Client: The target is a bacterial heme-binding protein.

Target sequence: MRFLTSSTLALLLMTTSHSYAESRPFLTAADALNGLQGCYKMAEKNGWNLAITIIDRGANTVSSLRMDNALSAASTGAELKAQTALAWGSSTSRVAEIVKKKPEFNQFPGLLPIAGGEPITAPDGTLIGAVGVAGGLTLHDQECAKAAVAAMQ

Starting minibinder sequence: MEEYRRLVKEMERIIDEAEEKGLSPEEIVERLEELRKKLEKAVEKDPDSSPLLRLRQFIKQLIKGAEKLSAKALKVIVDALIEVHERALSQ

Predicted complex (target, then binder):
Amino acid sequence: MRFLTSSTLALLLMTTSHSYAESRPFLTAADALNGLQGCYKMAEKNGWNLAITIIDRGANTVSSLRMDNALSAASTGAELKAQTALAWGSSTSRVAEIVKKKPEFNQFPGLLPIAGGEPITAPDGTLIGAVGVAGGLTLHDQECAKAAVAAMQ
Amino acid sequence: MEEYRRLVKEMERIIDEAEEKGLSPEEIVERLEELRKKLEKAVEKDPDSSPLLRLRQFIKQLIKGAEKLSAKALKVIVDALIEVHERALSQ
């Protein structure tokens, strides 16, 4: 008499039909709120008056903040820095180095190659968005943008 | 990766040809719009591709730039982008 009944139950363990997982790294609204708070807290502590824009990988704004004493032009600058960081996949300070002394870039629409823009990547390196900060010294804009990115991770 | 590099080469060819043949802004925009559509399809097939997502955002700006910039200026801009993107890929 052959007794083979107990081994077959282990074969019904979860089919991994999800080996092709549609997992899209995603910039959530909660991430974008955390990013605003990270930069805002730094700016408030240092007495900076900044505008902050956070965009997803489609260049859609997910969150934005203009601090009470930031000029309205700072909001436009933050948007352009975010768009630049997204399109170039690089901090806008790095883009500034590459386009330095090339007057053709002065007229290129949607480009602001000035420190204060930072790409947002998932842990696997996937681009999920960008942060732009403007209204202060460009070094302070950059520090705030990095604080926003750090607050999402 | 092969799709990204193929689309970048097509972008470069469009701008090179525009400069060599003196294409009008309207002709440059038309060719770049055709490229943008191919790029959108490539993104649909690989929506997590950082190179394709960066290129998609850049192409939108390039089309706007083509309405007012010379082909020579566009070539300087495209060459700089390629340098930045290739450095990012090698890291």

Consultant: All structures and binding effects here are predictions from modelled interfaces, not measurements.

Client: What does K64D+R87G do to the binder?

Consultant: Binder Lys64, on helix 3, rests against target Pro109, while binder Arg87, on helix 4, lies against the similarly charged target Arg94. The mutant scores about level with the starting design, which remains the baseline. Its position on the target is uncertain, so the contacts cannot tell us whether removing the charge repulsion is useful.

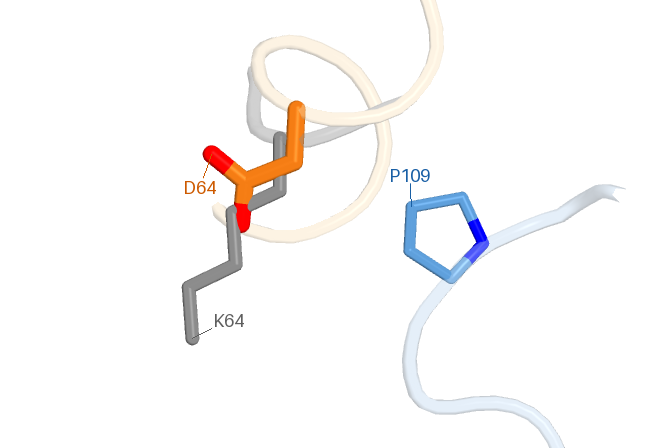
K64D is shown beside target Pro109, with the old side chain in gray, the new one in orange and the target in blue. Throughout, dashed lines are the polar contacts of just the one model drawn; the text counts only contacts that most of the models share.

Client: How about L53K+R87S?

Consultant: Binder Leu53, on helix 3, leans on target Arg57, and binder Arg87 again faces target Arg94. Predicted affinity is lower, and no dependable binding arrangement emerges. Lysine may be repelled by target Arg57, although its effect cannot be separated from the serine's.

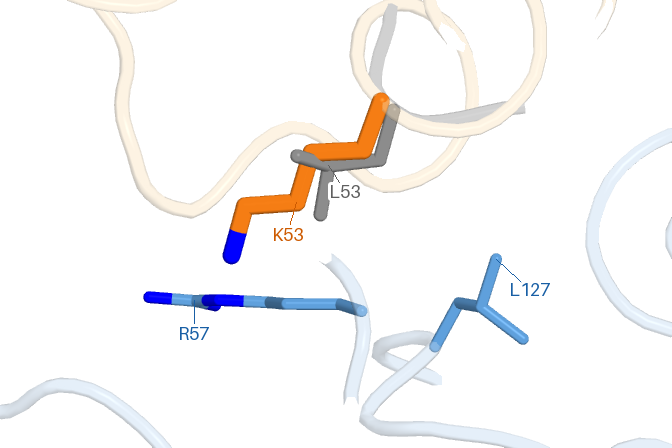
L53K is overlaid on the baseline's pose, near target Arg57 and Leu127.

Client: What happens with R54I+G65M?

Consultant: Both sit on binder helix 3, where Arg54 contacts target Gly89 and Leu127, and Gly65 only grazes target Phe108 and Pro109. Computed binding goes down. The mutant cannot be placed reliably; methionine might need more room than glycine leaves, but either change could be responsible.

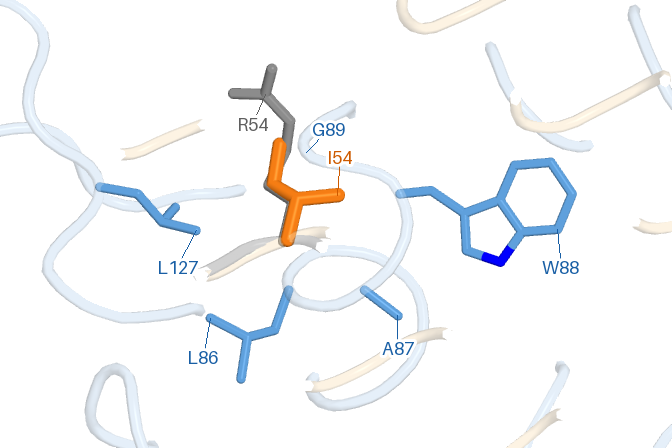
R54I is superimposed on the baseline's pose, among target Leu86, Ala87, Trp88, Gly89 and Leu127.

Client: And R54L+H85K?

Consultant: This replaces binder Arg54, beside target Gly89 and Leu127, and binder His85, which hydrogen bonds from helix 4 to the backbone of target Ala87. The pair is computed to be unfavorable. Losing the histidine's bond is a possible cost, though there is no trustworthy geometry to confirm it.

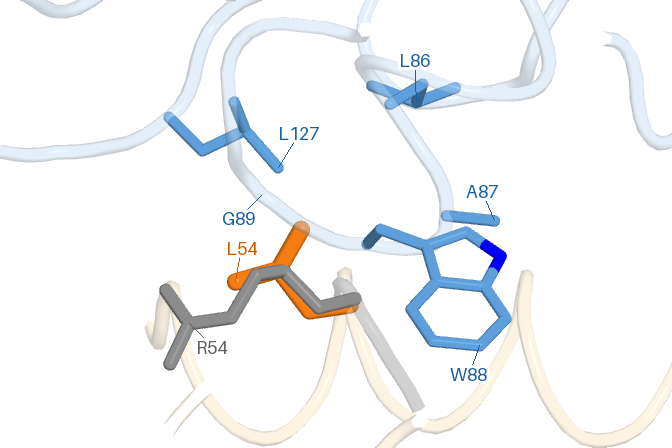
R54L is laid over the baseline's pose, with target Leu86, Ala87, Trp88, Gly89 and Leu127.

Client: What do the predictions say about L53D+K60L?

Consultant: On binder helix 3, Leu53 meets target Arg57 and Lys60 just brushes target Gly58. The mutant scores below the baseline, with its placement unresolved. Aspartate could in principle pair with arginine, yet mutants with either charge at binder position 53 lose ground. That suggests leucine's nonpolar contact matters, though each carries a second change.

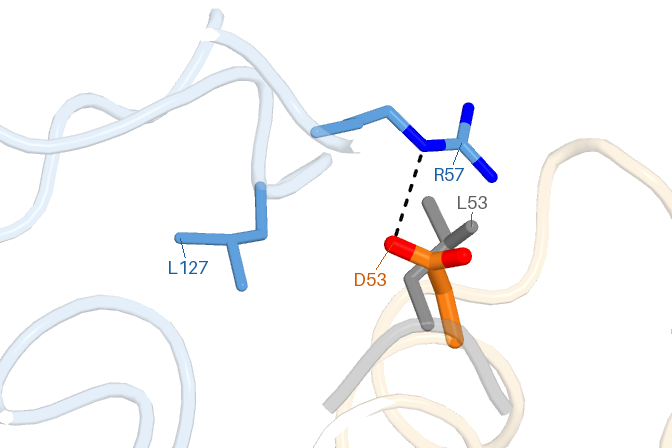
L53D appears with target Arg57 and Leu127.

Client: What about G65W alone?

Consultant: Binder Gly65 has only glancing contact with target Phe108 and Pro109. With tryptophan there, the modelled interface deteriorates and the binder has no well-defined position. A large ring probably does not fit where helix 3 passes this target loop.

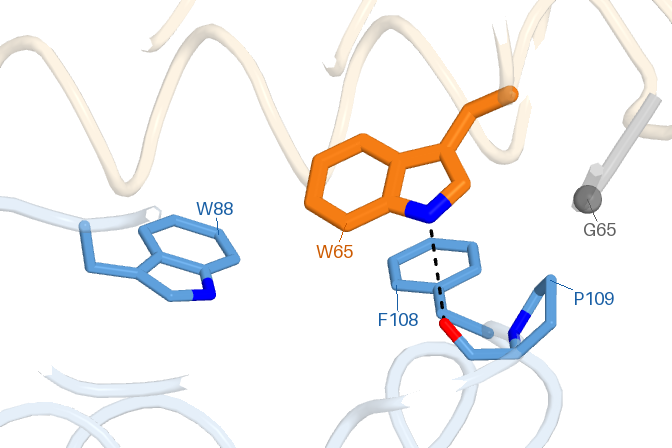
G65W is drawn with target Trp88, Phe108 and Pro109.

Client: How does R54I+Q57H fare?

Consultant: Binder Arg54 touches target Gly89 and Leu127, and binder Gln57, a turn along helix 3, touches target Leu86 and Ala87. Predicted affinity is much higher, and this mutant becomes the baseline.

Binder Ile54 nestles against target Leu86, Ala87 and Leu127. Binder His57 contacts target Ala59, Gln83 and Ala87 and hydrogen bonds to the Gln83 backbone. Elsewhere, binder Asp46 gains a salt bridge to target Arg24. Isoleucine plausibly suits the nonpolar patch better than a charged arginine, while histidine offers both a flat packing surface and a directional bond. Neither earns the credit alone, especially as R54I also appears in an unfavorable pair with G65M.

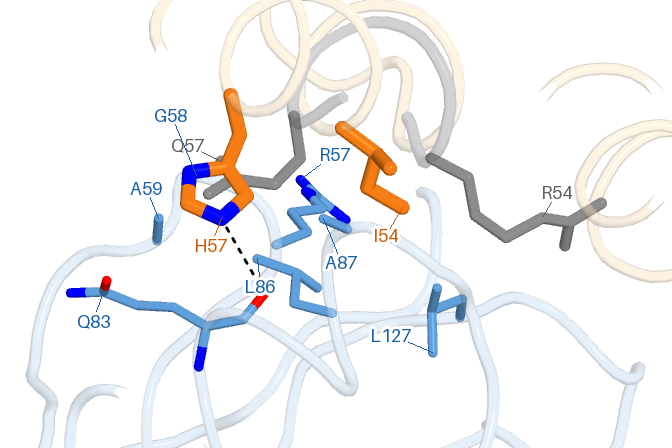
Q57H and R54I are shown among target Arg57, Gly58, Ala59, Gln83, Leu86, Ala87 and Leu127.

Client: From that baseline, what does S49T+I77S do?

Consultant: Binder Ser49, in a loop, hardly reaches target Arg24, whereas binder Ile77, on helix 4, sits against target Phe105 and Phe108. Computed binding drops steeply, leaving no reliable picture of the complex. A small polar serine would likely cover those aromatic rings poorly, though the threonine may contribute.

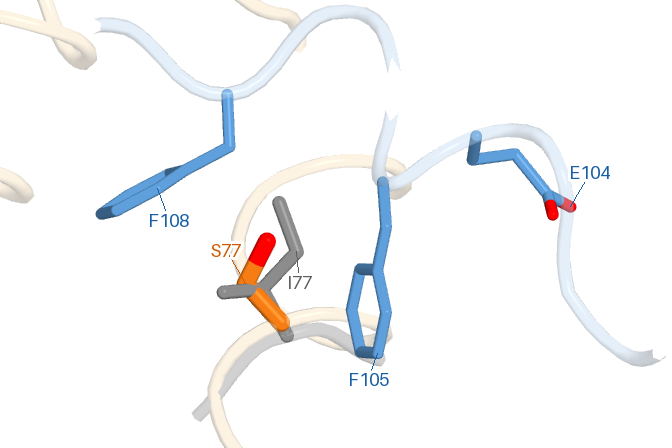
I77S is pictured with target Glu104, Phe105 and Phe108.

Client: And D46S+Q61W?

Consultant: Binder Asp46 makes the salt bridge from its loop to target Arg24, and binder Gln61, on helix 3, contacts target Phe108. This mutant scores far below the baseline. Its docking is uncertain, but serine cannot keep the charge pair, and tryptophan may crowd the target loop.

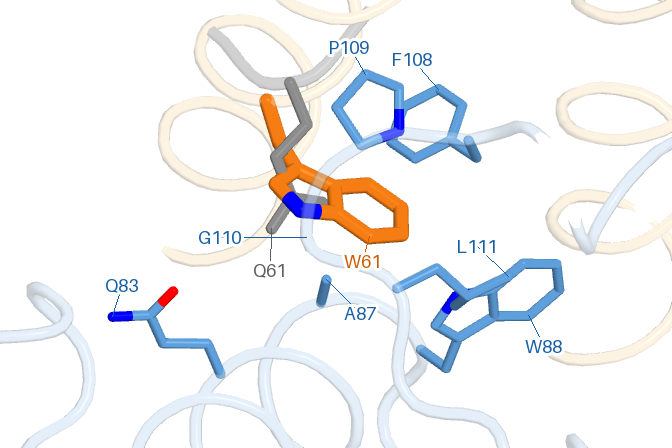
Q61W is shown with target residues including Trp88, Phe108, Pro109 and Gly110.

Client: What comes of L69I+V76A?

Consultant: Binder Leu69, in the loop before helix 4, contacts target Gln107 and Phe108, and binder Val76, on that helix, contacts target Glu104. The modelled interface deteriorates sharply.

Binder Ile69 keeps target Gln107 but trades Phe108 for Pro109, while binder Ala76 touches target Glu104 and Phe105. Binder Leu62, Ser70 and Ala73 gain contacts with the same target loop, but binder Lys64 loses target Pro109 and binder Val84 loses target Trp88. Altered branching and size may unsettle the fit, although the contacts do not readily explain so large a fall.

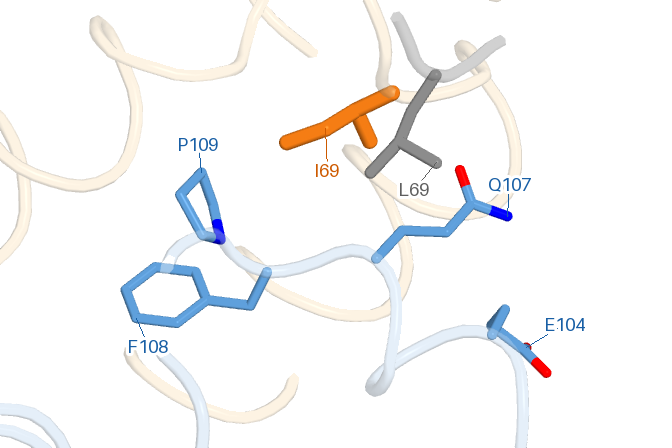
L69I appears beside target Glu104, Gln107, Phe108 and Pro109.

Client: How about Q61V+K68Y?

Consultant: On binder helix 3, Gln61 lies against target Phe108 and Lys68 skims target Gln107. Predicted affinity is much lower, and the new contacts cannot be assigned with confidence. Valine is shorter than glutamine and less suited to a helix, which might matter, but so might the tyrosine's bulk.

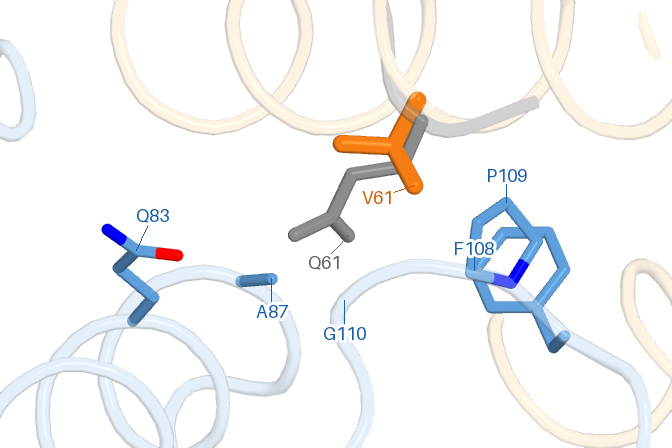
Q61V is drawn with target Gln83, Ala87, Phe108, Pro109 and Gly110.

Client: What does K64Q do by itself?

Consultant: Binder Lys64 rests on target Pro109. Computed binding is essentially unchanged, so the baseline keeps lysine. Glutamine touches the same proline, suggesting that this contact does not need a positive charge.

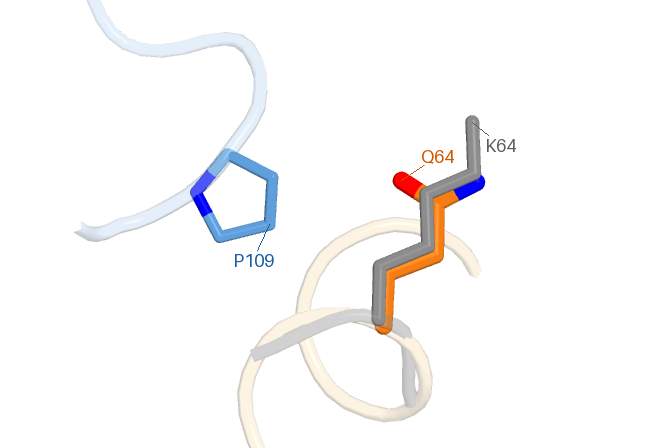
K64Q is shown next to target Pro109.

Client: And S49W+Q61N?

Consultant: Binder Ser49 has marginal contact with target Arg24, and binder Gln61 meets target Phe108. The pair is computed to be strongly unfavorable. Binder Trp49 now lies against that arginine and binder Asn61 still reaches the phenylalanine, but the binder shifts and its His57 loses the hydrogen bond to the target Gln83 backbone. That displacement may be the cost, and either change could cause it.

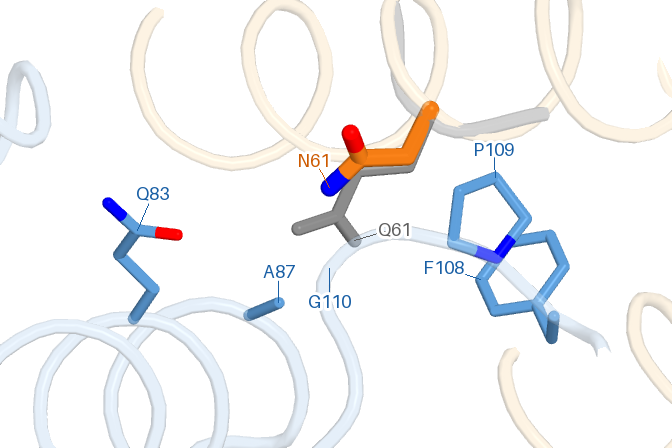
Q61N is pictured with target Gln83, Ala87, Phe108, Pro109 and Gly110.

Client: What happens with D48L?

Consultant: Binder Asp48, in the loop before helix 3, contacts target Arg24 and forms a salt bridge with target Arg57. Computed binding goes up, and D48L joins the baseline. Binder Leu48 uses its backbone to hydrogen bond with both arginines. The loop may settle in a way that repays the lost salt bridge, which would probably be worth little if exposed to water.

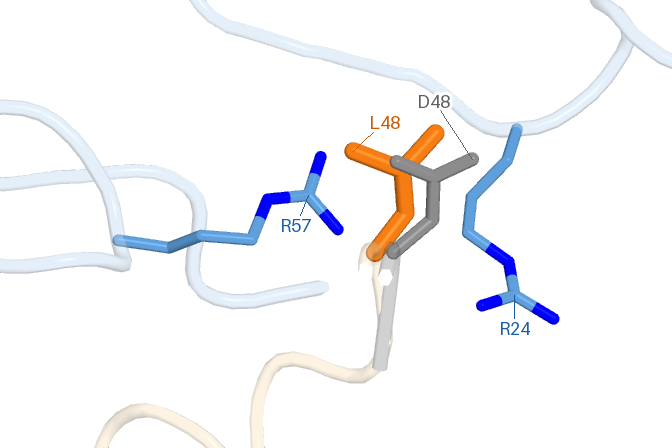
D48L is shown with target Arg24 and Arg57.

Client: What about L81R+H85W?

Consultant: Both residues on binder helix 4 touch target Trp88 in the baseline, and His85 also hydrogen bonds to the backbone of target Ala87. The modelled interface improves, so both changes are carried forward.

Binder Arg81 takes over the backbone bond while lying against target Trp88, and binder Trp85 only brushes target Ala87 and Leu127. Binder His57 gains target Leu86, although binder Ala88 and Leu89 lose target Gly89 and Leu127, respectively. Arginine may suit this spot because its long chain can cover a ring while its tip reaches a carbonyl, but the two changes are not assessed separately.

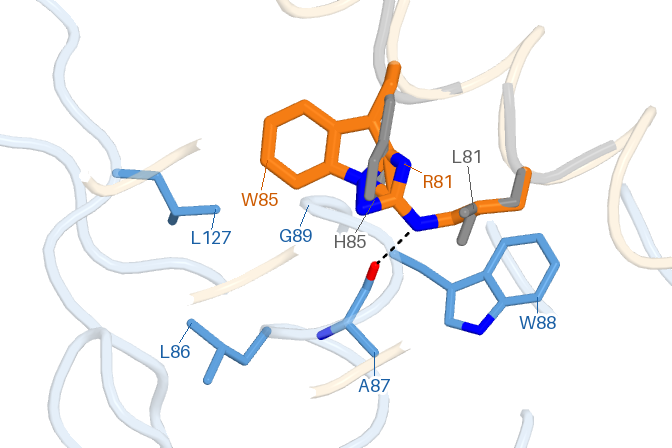
L81R and H85W appear with target Leu86, Ala87, Trp88, Gly89 and Leu127.

Client: How does E44D+Q61L compare?

Consultant: Binder Glu44, on helix 2, has no consistent target contact, and binder Gln61 touches target Phe108. Predicted affinity holds about steady, and neither change is kept. Binder Asp44 likewise has no regular partner, binder Leu61 retains the phenylalanine contact, and binder Trp85 picks up target Trp88 and Gly89. Leucine seems an adequate substitute, perhaps because it is near glutamine in size and comfortable in a helix.

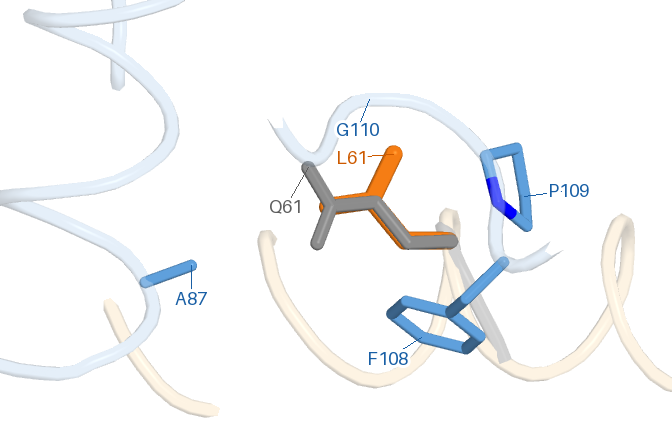
Q61L is drawn beside target Ala87, Phe108, Pro109 and Gly110.

Client: And Q61L+A80Y?

Consultant: Binder Gln61 meets target Phe108, and binder Ala80, on helix 4, sits against target Trp88. The mutant scores below the baseline. Binder Leu61 keeps its partner, while binder Tyr80 spans target Trp88, Ile98 and Phe105. Binder Val76 and Ile77 gain contacts, but binder Ile54 loses target Ala87 and binder Val84 loses target Trp88. Since Q61L is tolerated alongside E44D, suspicion falls on the tyrosine, which may prop the helix away.

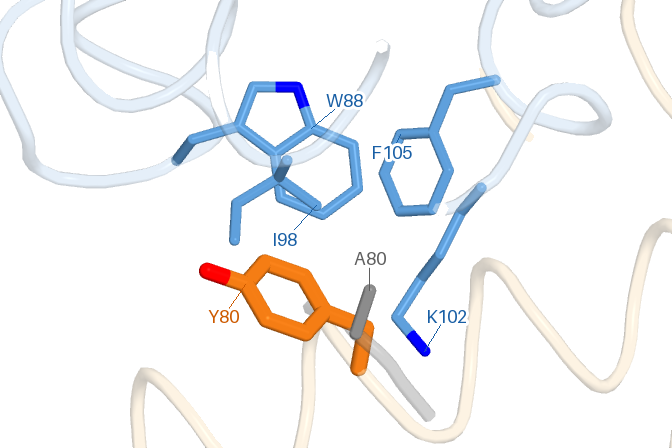
A80Y is shown among target Trp88, Ile98, Lys102 and Phe105.

Client: What does S49N+A80Y give?

Consultant: Binder Ser49 lightly touches target Arg24 and Arg57, and binder Ala80 contacts target Trp88. Computed binding goes down. Binder Asn49 stays peripheral, while binder Tyr80 reaches target Trp88, Ile98, Lys102 and Phe105. Binder Leu48 and Ile77 add contacts, and binder Arg87 is no longer close to target Arg94, yet binder Val84 again loses target Trp88. That repeated loss suggests tyrosine disrupts its neighbors' packing, though A80Y never appears alone.

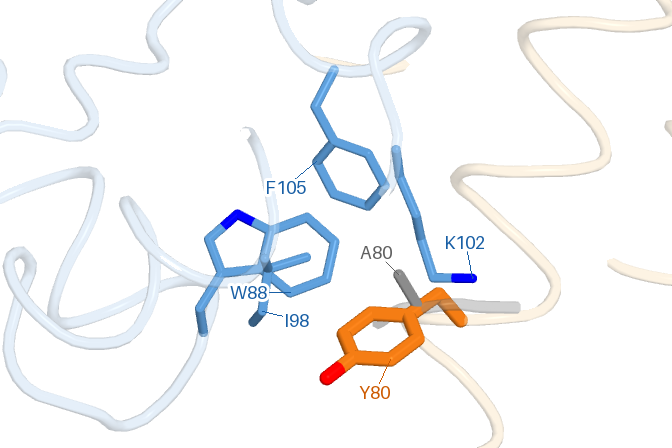
A80Y is pictured in this mutant with target Trp88, Ile98, Lys102 and Phe105.

Client: Which design comes out best overall?

Consultant: The one carrying D48L+R54I+Q57H+L81R+H85W. It scores far above the starting design, and its interface is predicted with confidence.

Final sequence: MEEYRRLVKEMERIIDEAEEKGLSPEEIVERLEELRKKLEKAVEKDPLSSPLLILRHFIKQLIKGAEKLSAKALKVIVDARIEVWERALSQ

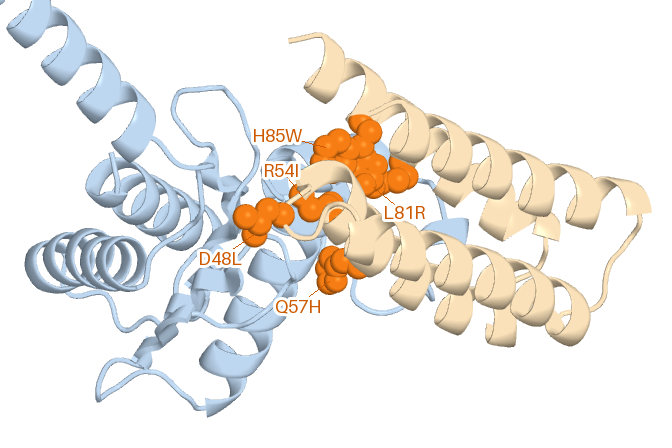
The final complex has the target in pale blue and the binder in pale orange, with side chains that differ from the start as orange spheres.

Client: So what does this target want from a binder?

Consultant: On binder helix 3, the predictions favor nonpolar Ile54 against target Leu86, Ala87 and Leu127, together with His57, whose ring packs while bonding to the target Gln83 backbone. That pair brings the largest computed gain. On binder helix 4, they favor Arg81 with Trp85, the arginine covering target Trp88 and bonding to the target Ala87 backbone.

The target's aromatic rings are met mostly by nonpolar side chains: binder Phe58, Leu69 and Ile77 on target Phe108, Ile77 also on target Phe105, and the small binder Ala80 and Val84 on target Trp88. Around target Arg24 and Arg57, the favored design combines binder Asp46's negative charge, Leu48's packing and backbone bond, Ser50's hydrogen bonding and Leu53's nonpolar contact. Binder position 61 appears to accept glutamine or leucine, and position 64 lysine or glutamine.

The predictions argue against bulk at binder position 65. With less certainty, because the changes come in pairs, they also disfavor a charge at binder position 53, serine at 77, tyrosine at 80, tryptophan, valine or asparagine at 61, removal of Asp46, and reshaping Leu69 and Val76 together. Added contacts do not reliably raise predicted affinity when they displace existing ones.